# Mutating a nanobody against the pyrophosphatase PpaX

The surface that this nanobody covers on PpaX, a pyrophosphatase from Propionicimonas, has two parts. One is a helical face that mixes hydrophobic and charged side chains, and the other is an adjoining pocket whose loops are rich in aspartate.

Target sequence: MPRWSCVLFDLDGTVVNTIPLIIASYDYAMRQVLGERVGPEEARGWIGQTLYDTFHARYPDDADALISAYIEFNLASMQTMLEQYSGMRELLSDLVSSGVRIGVATSKRRSSAELTLRYSGLEDVIPVTVAMDDTERHKPHPEPLQLALERLGADPAGSVYIGDAVVDVQAAHAAGLPAISVSWGAVDADVLAAAKPEHLVSEMDQLRTLLLG

Starting binder, a VHH of 125 residues numbered sequentially along the chain: QVQLVESGGGSVQAGGSLRLSCAASGRTSIIFEMAWFRQAPGKERENVAVIPKYLDRTYYAESVKGRFTISRDNAKNTVYLQMNSLKPEDTAVYYCAAIIDVDDDYNGGEYIAYWGQGTQVTVSS

Here is the predicted structure of the unmutated complex.
Amino acid sequence: MPRWSCVLFDLDGTVVNTIPLIIASYDYAMRQVLGERVGPEEARGWIGQTLYDTFHARYPDDADALISAYIEFNLASMQTMLEQYSGMRELLSDLVSSGVRIGVATSKRRSSAELTLRYSGLEDVIPVTVAMDDTERHKPHPEPLQLALERLGADPAGSVYIGDAVVDVQAAHAAGLPAISVSWGAVDADVLAAAKPEHLVSEMDQLRTLLLG
Amino acid sequence: QVQLVESGGGSVQAGGSLRLSCAASGRTSIIFEMAWFRQAPGKERENVAVIPKYLDRTYYAESVKGRFTISRDNAKNTVYLQMNSLKPEDTAVYYCAAIIDVDDDYNGGEYIAYWGQGTQVTVSS
């Protein structure tokens, strides 16, 4: 008995666990270019800013070299380091079997999002409905979610957006959707709660119960 | 850094064919996808075709589907655009681009593109 007839998902930190790869990529870049380590907690704290802004603000003289090293490691490591969140594939499959329309609405470029789903083993269960290349305006603007609903033939009244960041809550509300925040991504539960999502969950079983009862 | 060198432009009668080439050099390990764009006089630059480095799928603008084919030769780090059944409307400067994906989902879309110098394609009626 699904609670919503259409469920849109963010990708990074929501459907696919990209955080270990991001942290490792920052640490690799720092080691290769500067001979320094960055710990997981510090690197996790850099998530939420662009790669460009992070390195240019912190290491302006070495930023271009750091960015290149990060990207090189990141691309080389995607196939081995991208993971599903435990229970996500089963949840997505059960939503589809229950007649729920699902899709990813992401700020990634389409080819990057599709590769992320492929390497995490989810390519066959959820499509990239909207990617960065599909819209002129990006989250927290509602345009990506509005287009995703249009492509899925869904009405905001029966739809929900699920993400792990404040911009996801903001985009959902701007599009007239309720938001479900998941706290297993990069953003702490306290910060997510302050954005006032309609629901905040910390475990896959909680999300499953919310969506399917 | 990535450098791109285009070749293969020129003049052709309507209905003819041309094949553009784009050779990539430098730090090609950071390239995520390659693309062709074009810009006709007085118009905005538009994407024509995209070939991701890591996927076996290609993407085309509606105006060129069925007529243009993008392909790659990984051994030569070269991307091609085969343009068949050319029309006067295809007249433009064609640019090769290498897309470096620096975005993450947390901050919205961001990327870096390296561009070639462009090659003129002229299709006469």

Initially, the binder's CDR1 and CDR2 lie along the target helices bearing S68 to L75 and R110 to R118, while CDR3 reaches toward the target's D10, D12 and D164. All structures and outcomes here come from computation, and no affinity has been measured. Each step mutates the running best and is compared with it.

## Step 1: D to F at position 105, G to D at position 108

Carrying F105 and D108 in CDR3, the binder is predicted to be impaired in binding. Its original D105 lies near the target's acidic D10 and D12, but compensates with hydrogen bonds and a salt bridge to target K139. Phenylalanine trades these for packing on target residues including I22 and I47. The polar losses may outweigh both this packing and the new hydrogen bond from binder D108 to target S107.

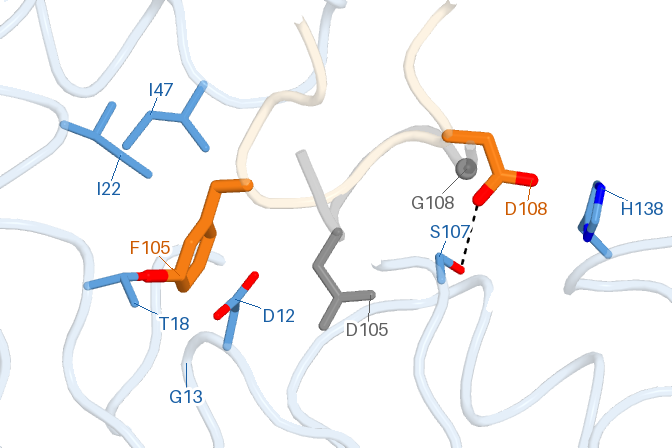
D to F at position 105 and G to D at position 108 near target D12, I22 and S107, with the old binder laid onto the new pose (old side chains gray, new ones orange, target residues blue). Here and below, any dashes link polar atoms that lie close in one sampled model; the text follows the consensus of the predictions, so the two can differ.

## Step 2: I to W at position 30, Y to W at position 54, I to Q at position 99

With W30, W54 and Q99, one in each CDR, the modelled association seems to deteriorate sharply. The binder's I30 rests against target S68, I71 and E72, whereas tryptophan keeps only S68, adding a hydrogen bond there. Binder W54 and Q99 retain their predecessors' partners. Poor fit of the large ring at position 30 is plausible, though no mutation is isolated.

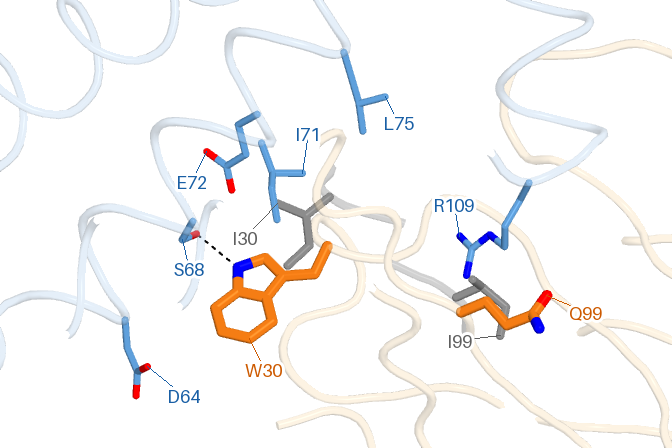
I to W at position 30 and I to Q at position 99, with target S68, I71, E72 and R109.

## Step 3: S to H at position 29, D to F at position 105, G to T at position 108

For the variant with H29, F105 and T108, the predicted affinity declines. In CDR1, histidine loses the hydrogen bond that serine makes to target E72. Binder F105 again gives up the polar network of aspartate, this time touching only target I22, and binder T108 finds no lasting partner. The starting design remains the running best.

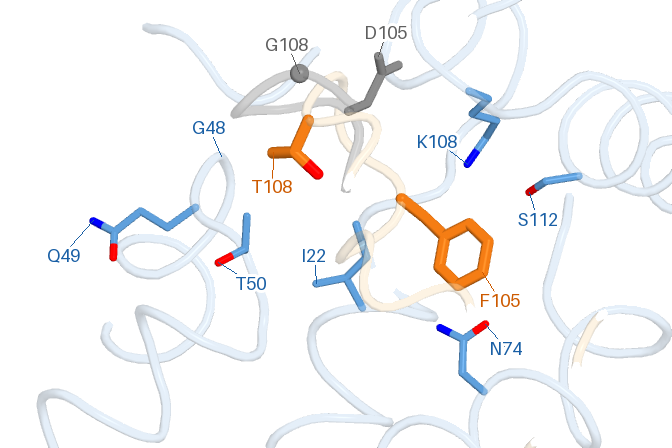
D to F at position 105 and G to T at position 108 near target I22 and T50, with the old binder laid onto the new pose.

## Step 4: Y to V at position 106, G to T at position 108, Y to L at position 111

Introducing V106, T108 and L111 into CDR3 makes predicted binding stronger, and all three are carried forward. The binder's Y106 occupies the pocket and hydrogen-bonds to target D164, whereas the smaller valine lies against target G48, Q49 and T50. Binder L111 keeps tyrosine's contact with target M132 and adds R109, while binder T108 only grazes the surface.

The pose shifts, and binder D105 leaves target D10 for a hydrogen bond with T18, although it now sits near D164. Smaller side chains may let the loop settle more comfortably, but their contributions cannot be separated.

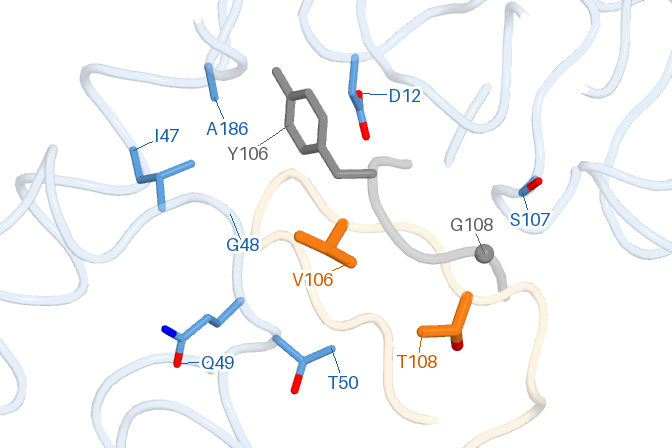
Y to V at position 106 and G to T at position 108, with target D12, G48, Q49 and T50.

## Step 5: D to G at position 103, D to G at position 105

With glycine at both CDR3 positions, the predicted interface is plausibly much less stable. Removing the aspartates relieves like-charge contacts with target D12 and D164. However, binder position 103 loses its backbone hydrogen bond to target Y70, and position 105 loses its hold on target T18, I22 and I47. Glycine probably also loosens the loop, so deleting charge this way brings no net benefit.

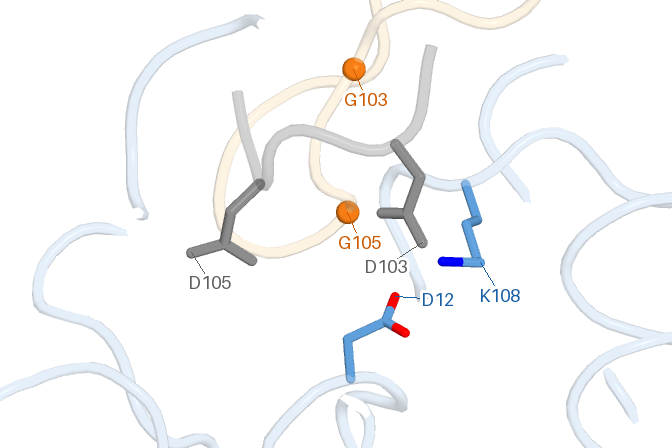
D to G at positions 103 and 105 near target D12 and K108, with the old binder laid onto the new pose.

## Step 6: R to T at position 57, E to G at position 110

After the change to T57 and G110, the binder is expected to show a large loss in affinity. Threonine cannot replace the salt bridge from CDR2's R57 to target E114, and as the pose shifts, binder Y59 also loses its hydrogen bond to that glutamate. The binder's E110, in CDR3, makes little contact beforehand, so the damage around target E114 is the likelier cause.

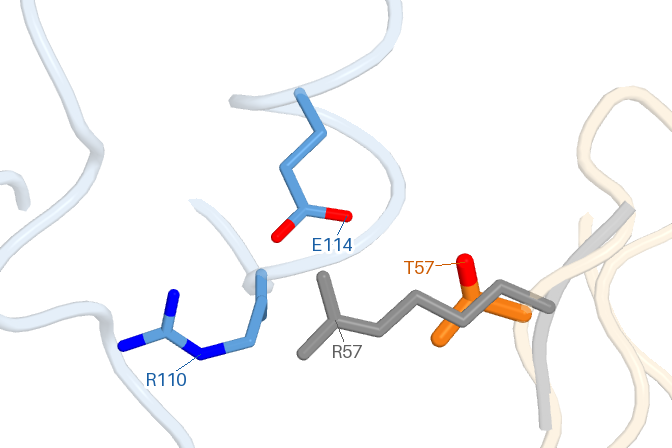
R to T at position 57, with target R110 and E114.

## Step 7: R to G at position 27, Y to L at position 59

Carrying G27 and L59, the binder is severely impaired in predicted binding. Glycine removes CDR1's salt bridge to target E72. In CDR2, leucine lacks both the ring that tyrosine lays against target R110 and S111 and the hydroxyl that reaches E114. Neither replacement holds a contact, and either loss could matter.

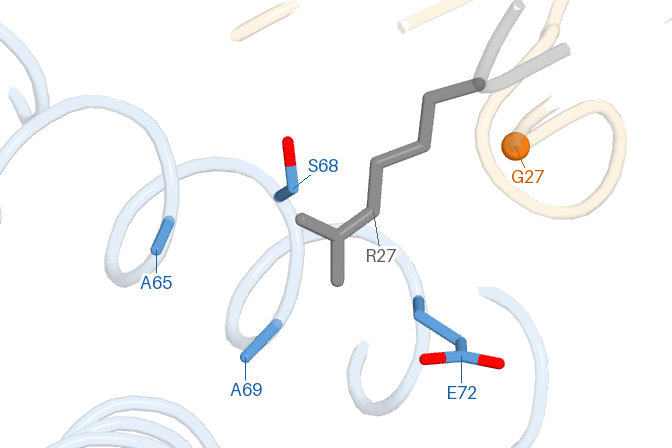
R to G at position 27, with target S68 and E72.

## Step 8: D to P at position 101, D to G at position 103, D to G at position 104

With P101, G103 and G104, the computed association seems to deteriorate greatly, and the binder cannot be placed reliably. In the running best, its D101 hydrogen-bonds to target S112, its D103 to Y70 and its D104 to the backbone of L51. A rigid proline followed closely by flexible glycines may disrupt the shape of CDR3 as well as these bonds.

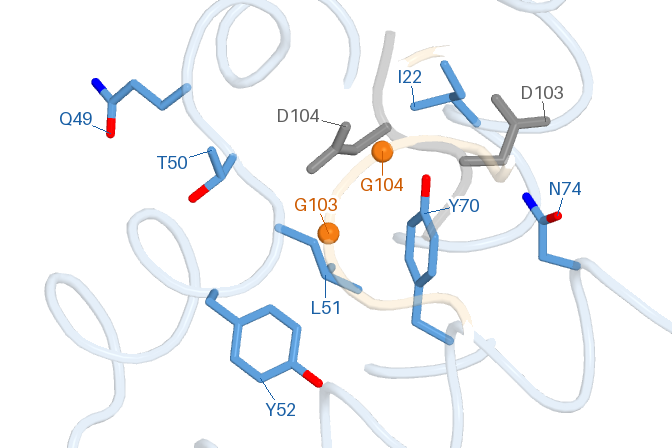
D to G at positions 103 and 104 near target T50, L51 and Y70, with the variant laid onto the earlier design's pose.

## Step 9: F to T at position 32, G to N at position 109

For the variant with T32 and N109, the modelled affinity falls. CDR1's F32 spans target L75, S111, S112 and L115, but the small, polar threonine reaches only I71, and binder R27 loses its salt bridge. In CDR3, asparagine replaces glycine's backbone bond to target H138 with hydrogen bonds to S107 and K139. These apparently cannot repay the losses in CDR1.

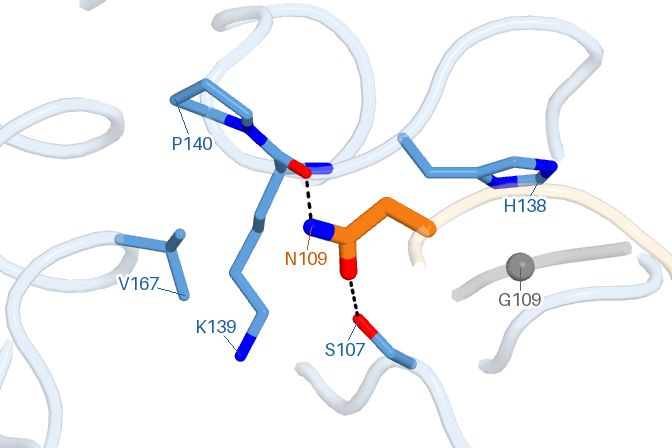
G to N at position 109, with target S107, H138 and K139.

## Step 10: I to N at position 100, D to E at position 105, T to Y at position 108

Placing N100, E105 and Y108 in CDR3 makes predicted binding far weaker. The longer glutamate forms a salt bridge with target K139 but brings its charge close to D10 and D168. Binder N100 and Y108 pick up packing on target I71 and G48, respectively, yet the pose shifts and binder D101 releases target S112. Repulsion and displacement may both contribute.

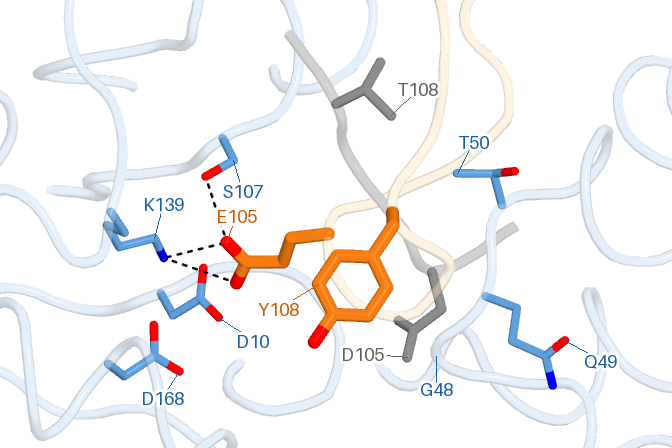
D to E at position 105 and T to Y at position 108 near target D10, G48, K139 and D168, with the old binder laid onto the new pose.

## Step 11: V to L at position 102, D to R at position 105, G to E at position 109

With L102, R105 and E109, the modelled interface is plausibly far less stable. Arginine might be expected to suit an acidic pocket, but it forms no salt bridge and only brushes target S107. Leucine leaves valine's partners, target L51 and Y52, for I71, N74 and L75, while glutamate loses glycine's bond to target H138. CDR3 appears to be seated differently, so this says little about positive charge alone.

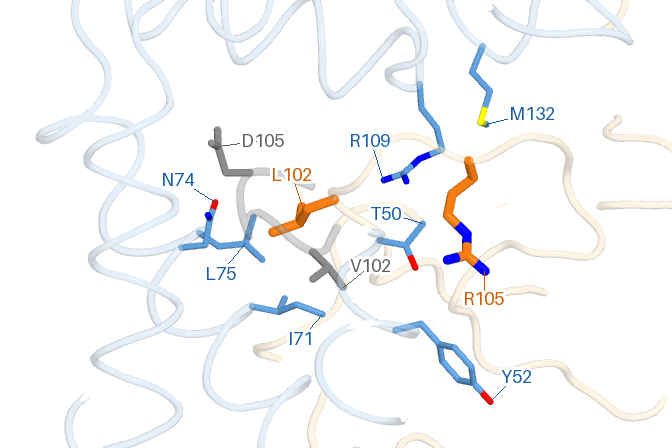
D to R at position 105 and V to L at position 102 near target Y52, I71 and L75, with the old binder laid onto the new pose.

## Step 12: E to N at position 33, N to Y at position 107

After the change to N33 and Y107, the binder is predicted to lose much of its affinity, and no dependable pose emerges. Neutral asparagine cannot reproduce the salt bridge from CDR1's E33 to target R109. In CDR3, a bulky tyrosine replaces the asparagine that hydrogen-bonds to target D12. Either mutation could be responsible.

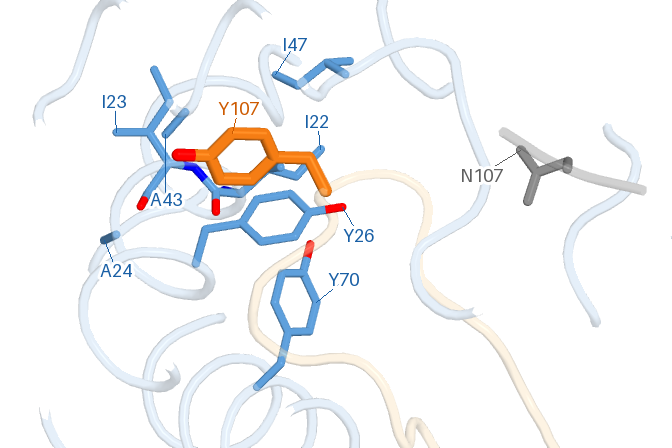
N to Y at position 107 near target I22, Y26 and I47, with the variant laid onto the earlier design's pose.

## Step 13: Y to R at position 59, D to Q at position 104

Carrying R59 and Q104, the binder is expected to be heavily impaired in binding. Although arginine could in principle pair with target E114, it abandons tyrosine's contacts and merely skims D133, perhaps deterred by the nearby R110. Glutamine still touches target T50 but loses aspartate's bond to the L51 backbone, and the pose shifts.

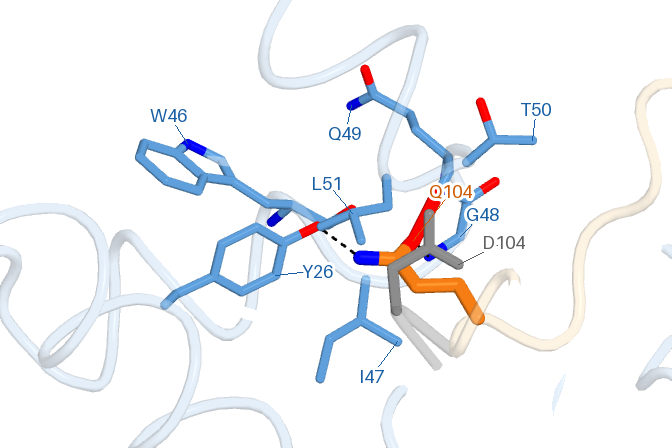
D to Q at position 104, with target Q49, T50 and L51.

## Step 14: Y to W at position 59, D to N at position 104, N to M at position 107

With W59, N104 and M107, the predicted association seems to worsen considerably. Tryptophan keeps none of tyrosine's contacts, suggesting that aromatic character alone is insufficient there. Binder N104 leaves target T50 and L51, and methionine cannot supply the hydrogen bond that binder N107 makes to target D12.

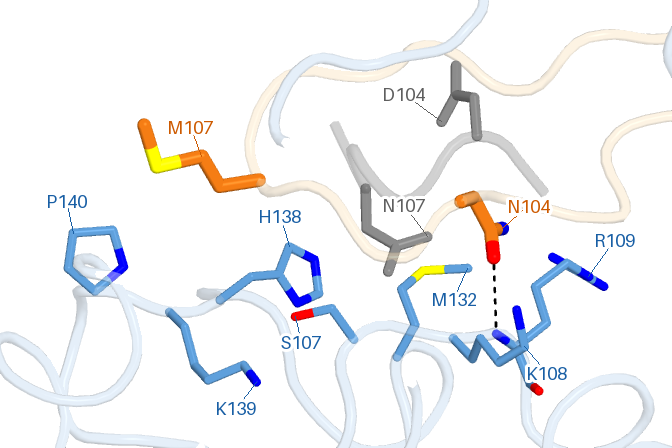
D to N at position 104 and N to M at position 107 near target S107, K108 and M132, with the old binder laid onto the new pose.

## Step 15: V to I at position 50, I to P at position 112

For the variant with I50 in CDR2 and P112 in CDR3, the computed affinity drops steeply. The original residues only graze target R109 and Y52, respectively, so their direct contacts do not explain the result. Binder D103 and D105 also lose contacts, hinting that proline may distort the base of CDR3.

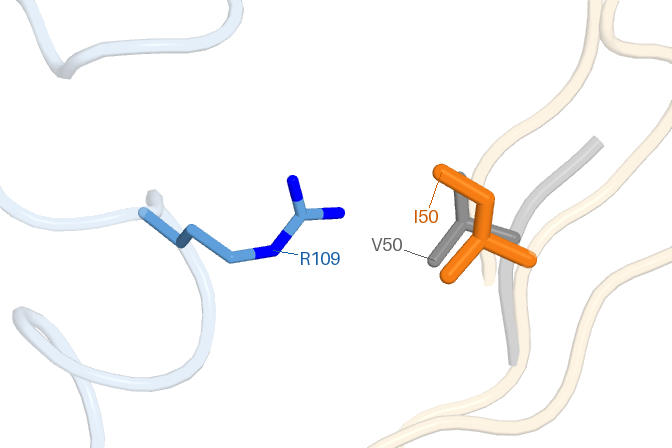
V to I at position 50, with target R109.

## Step 16: P to A at position 52, Y to W at position 59

Putting A52 and W59 into CDR2 makes predicted binding much weaker, leaving the binder's placement uncertain. Its P52 rests on target S111 and probably stiffens the loop, a role alanine would fill poorly. Tryptophan again removes the hydroxyl that binder Y59 offers to target E114.

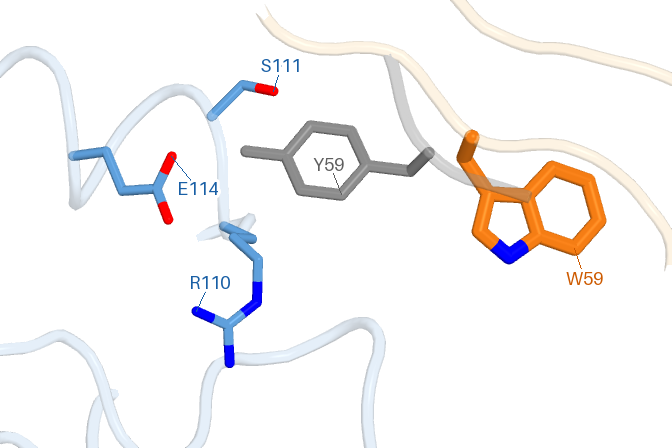
Y to W at position 59, with target R110, S111 and E114.

## Step 17: Y to W at position 54, L to I at position 55, D to E at position 104

With W54, I55 and E104, the computed interface is plausibly a great deal less stable. In CDR2, tryptophan preserves tyrosine's packing on target L75 and L115, but isoleucine loses leucine's contact with L115. In CDR3, glutamate gives up target T50 and L51 and approaches D12, probably adding repulsion.

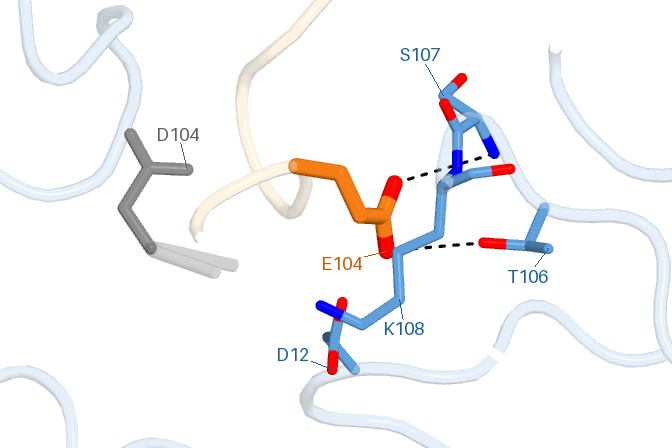
D to E at position 104 near target D12 and K108, with the old binder laid onto the new pose.

## Step 18: D to S at position 104, D to K at position 105

After the change to S104 and K105, the binder is predicted to gain affinity over the running best, and both mutations are kept. Lysine forms salt bridges with target D10 and D164 and a hydrogen bond to the D12 backbone, turning a like-charge contact into attraction. Serine leaves target T50 and L51 to hydrogen-bond with D12, while binder D103 takes over the contacts with target T18 and I22. Charge complementarity is the likely explanation, although the two mutations are only tested together.

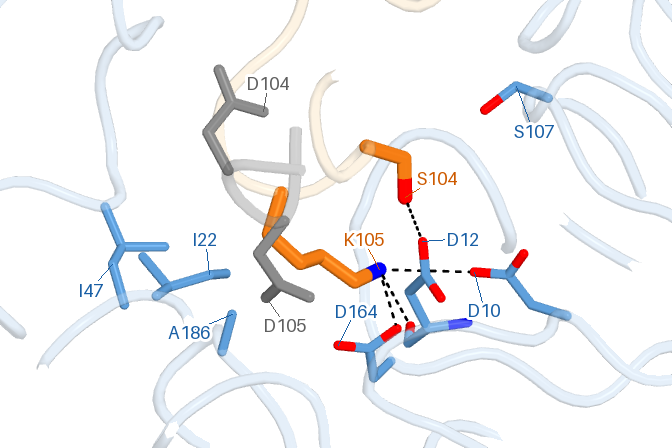
D to K at position 105 and D to S at position 104, with target D10, D12 and D164.

## The final design and what the target favors

The overall best comes from step 18 and is predicted to bind far better than the start, with a confidently modelled interface. Its mutations, all in CDR3, leave S104, K105, V106, T108 and L111.

Final sequence: QVQLVESGGGSVQAGGSLRLSCAASGRTSIIFEMAWFRQAPGKERENVAVIPKYLDRTYYAESVKGRFTISRDNAKNTVYLQMNSLKPEDTAVYYCAAIIDVDSKVNTGELIAYWGQGTQVTVSS

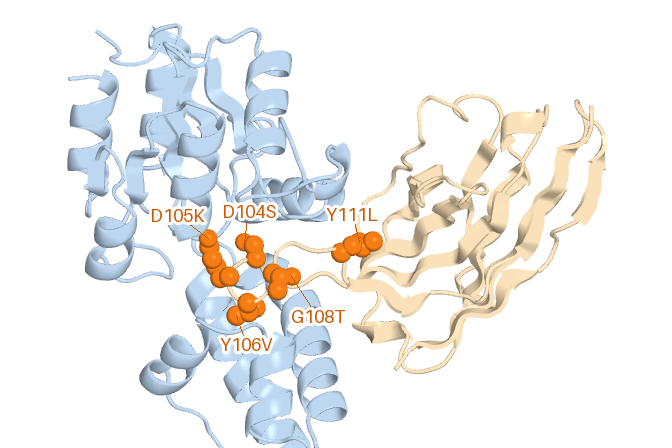
The whole final complex, with the target pale blue, the binder pale orange and the side chains that differ from the start as orange spheres.

On the helical face, the predictions favor the original residues. Binder R27 and S29 engage target E72, binder E33 pairs with target R109, and binder R57 and Y59 hold target E114. Between them, the binder's I30, F32, Y54 and L55 cover the hydrophobic patch of target I71, L75 and L115. Every variant that replaces Y59 fares much worse, though each also carries other mutations.

In the acidic pocket, the predictions favor lysine at binder position 105 beside a small, neutral hydrogen-bonding residue at 104. Positive charge apparently has to reach the target's aspartates, since the arginine variant makes no such pairing. Around the pocket, the favored design keeps binder D101 against target K108 and S112 and uses compact hydrophobic side chains: binder V102 on target L51, binder V106 on target Y26, I47 and L51, and binder L111 on target R109 and M132.

With the caveat that no mutation is tested alone, the predictions argue against longer acidic side chains near the target's aspartates, new glycines or prolines in CDR3, tryptophan substitutions in CDR1 and CDR2, and removal of the salt bridges along the helices.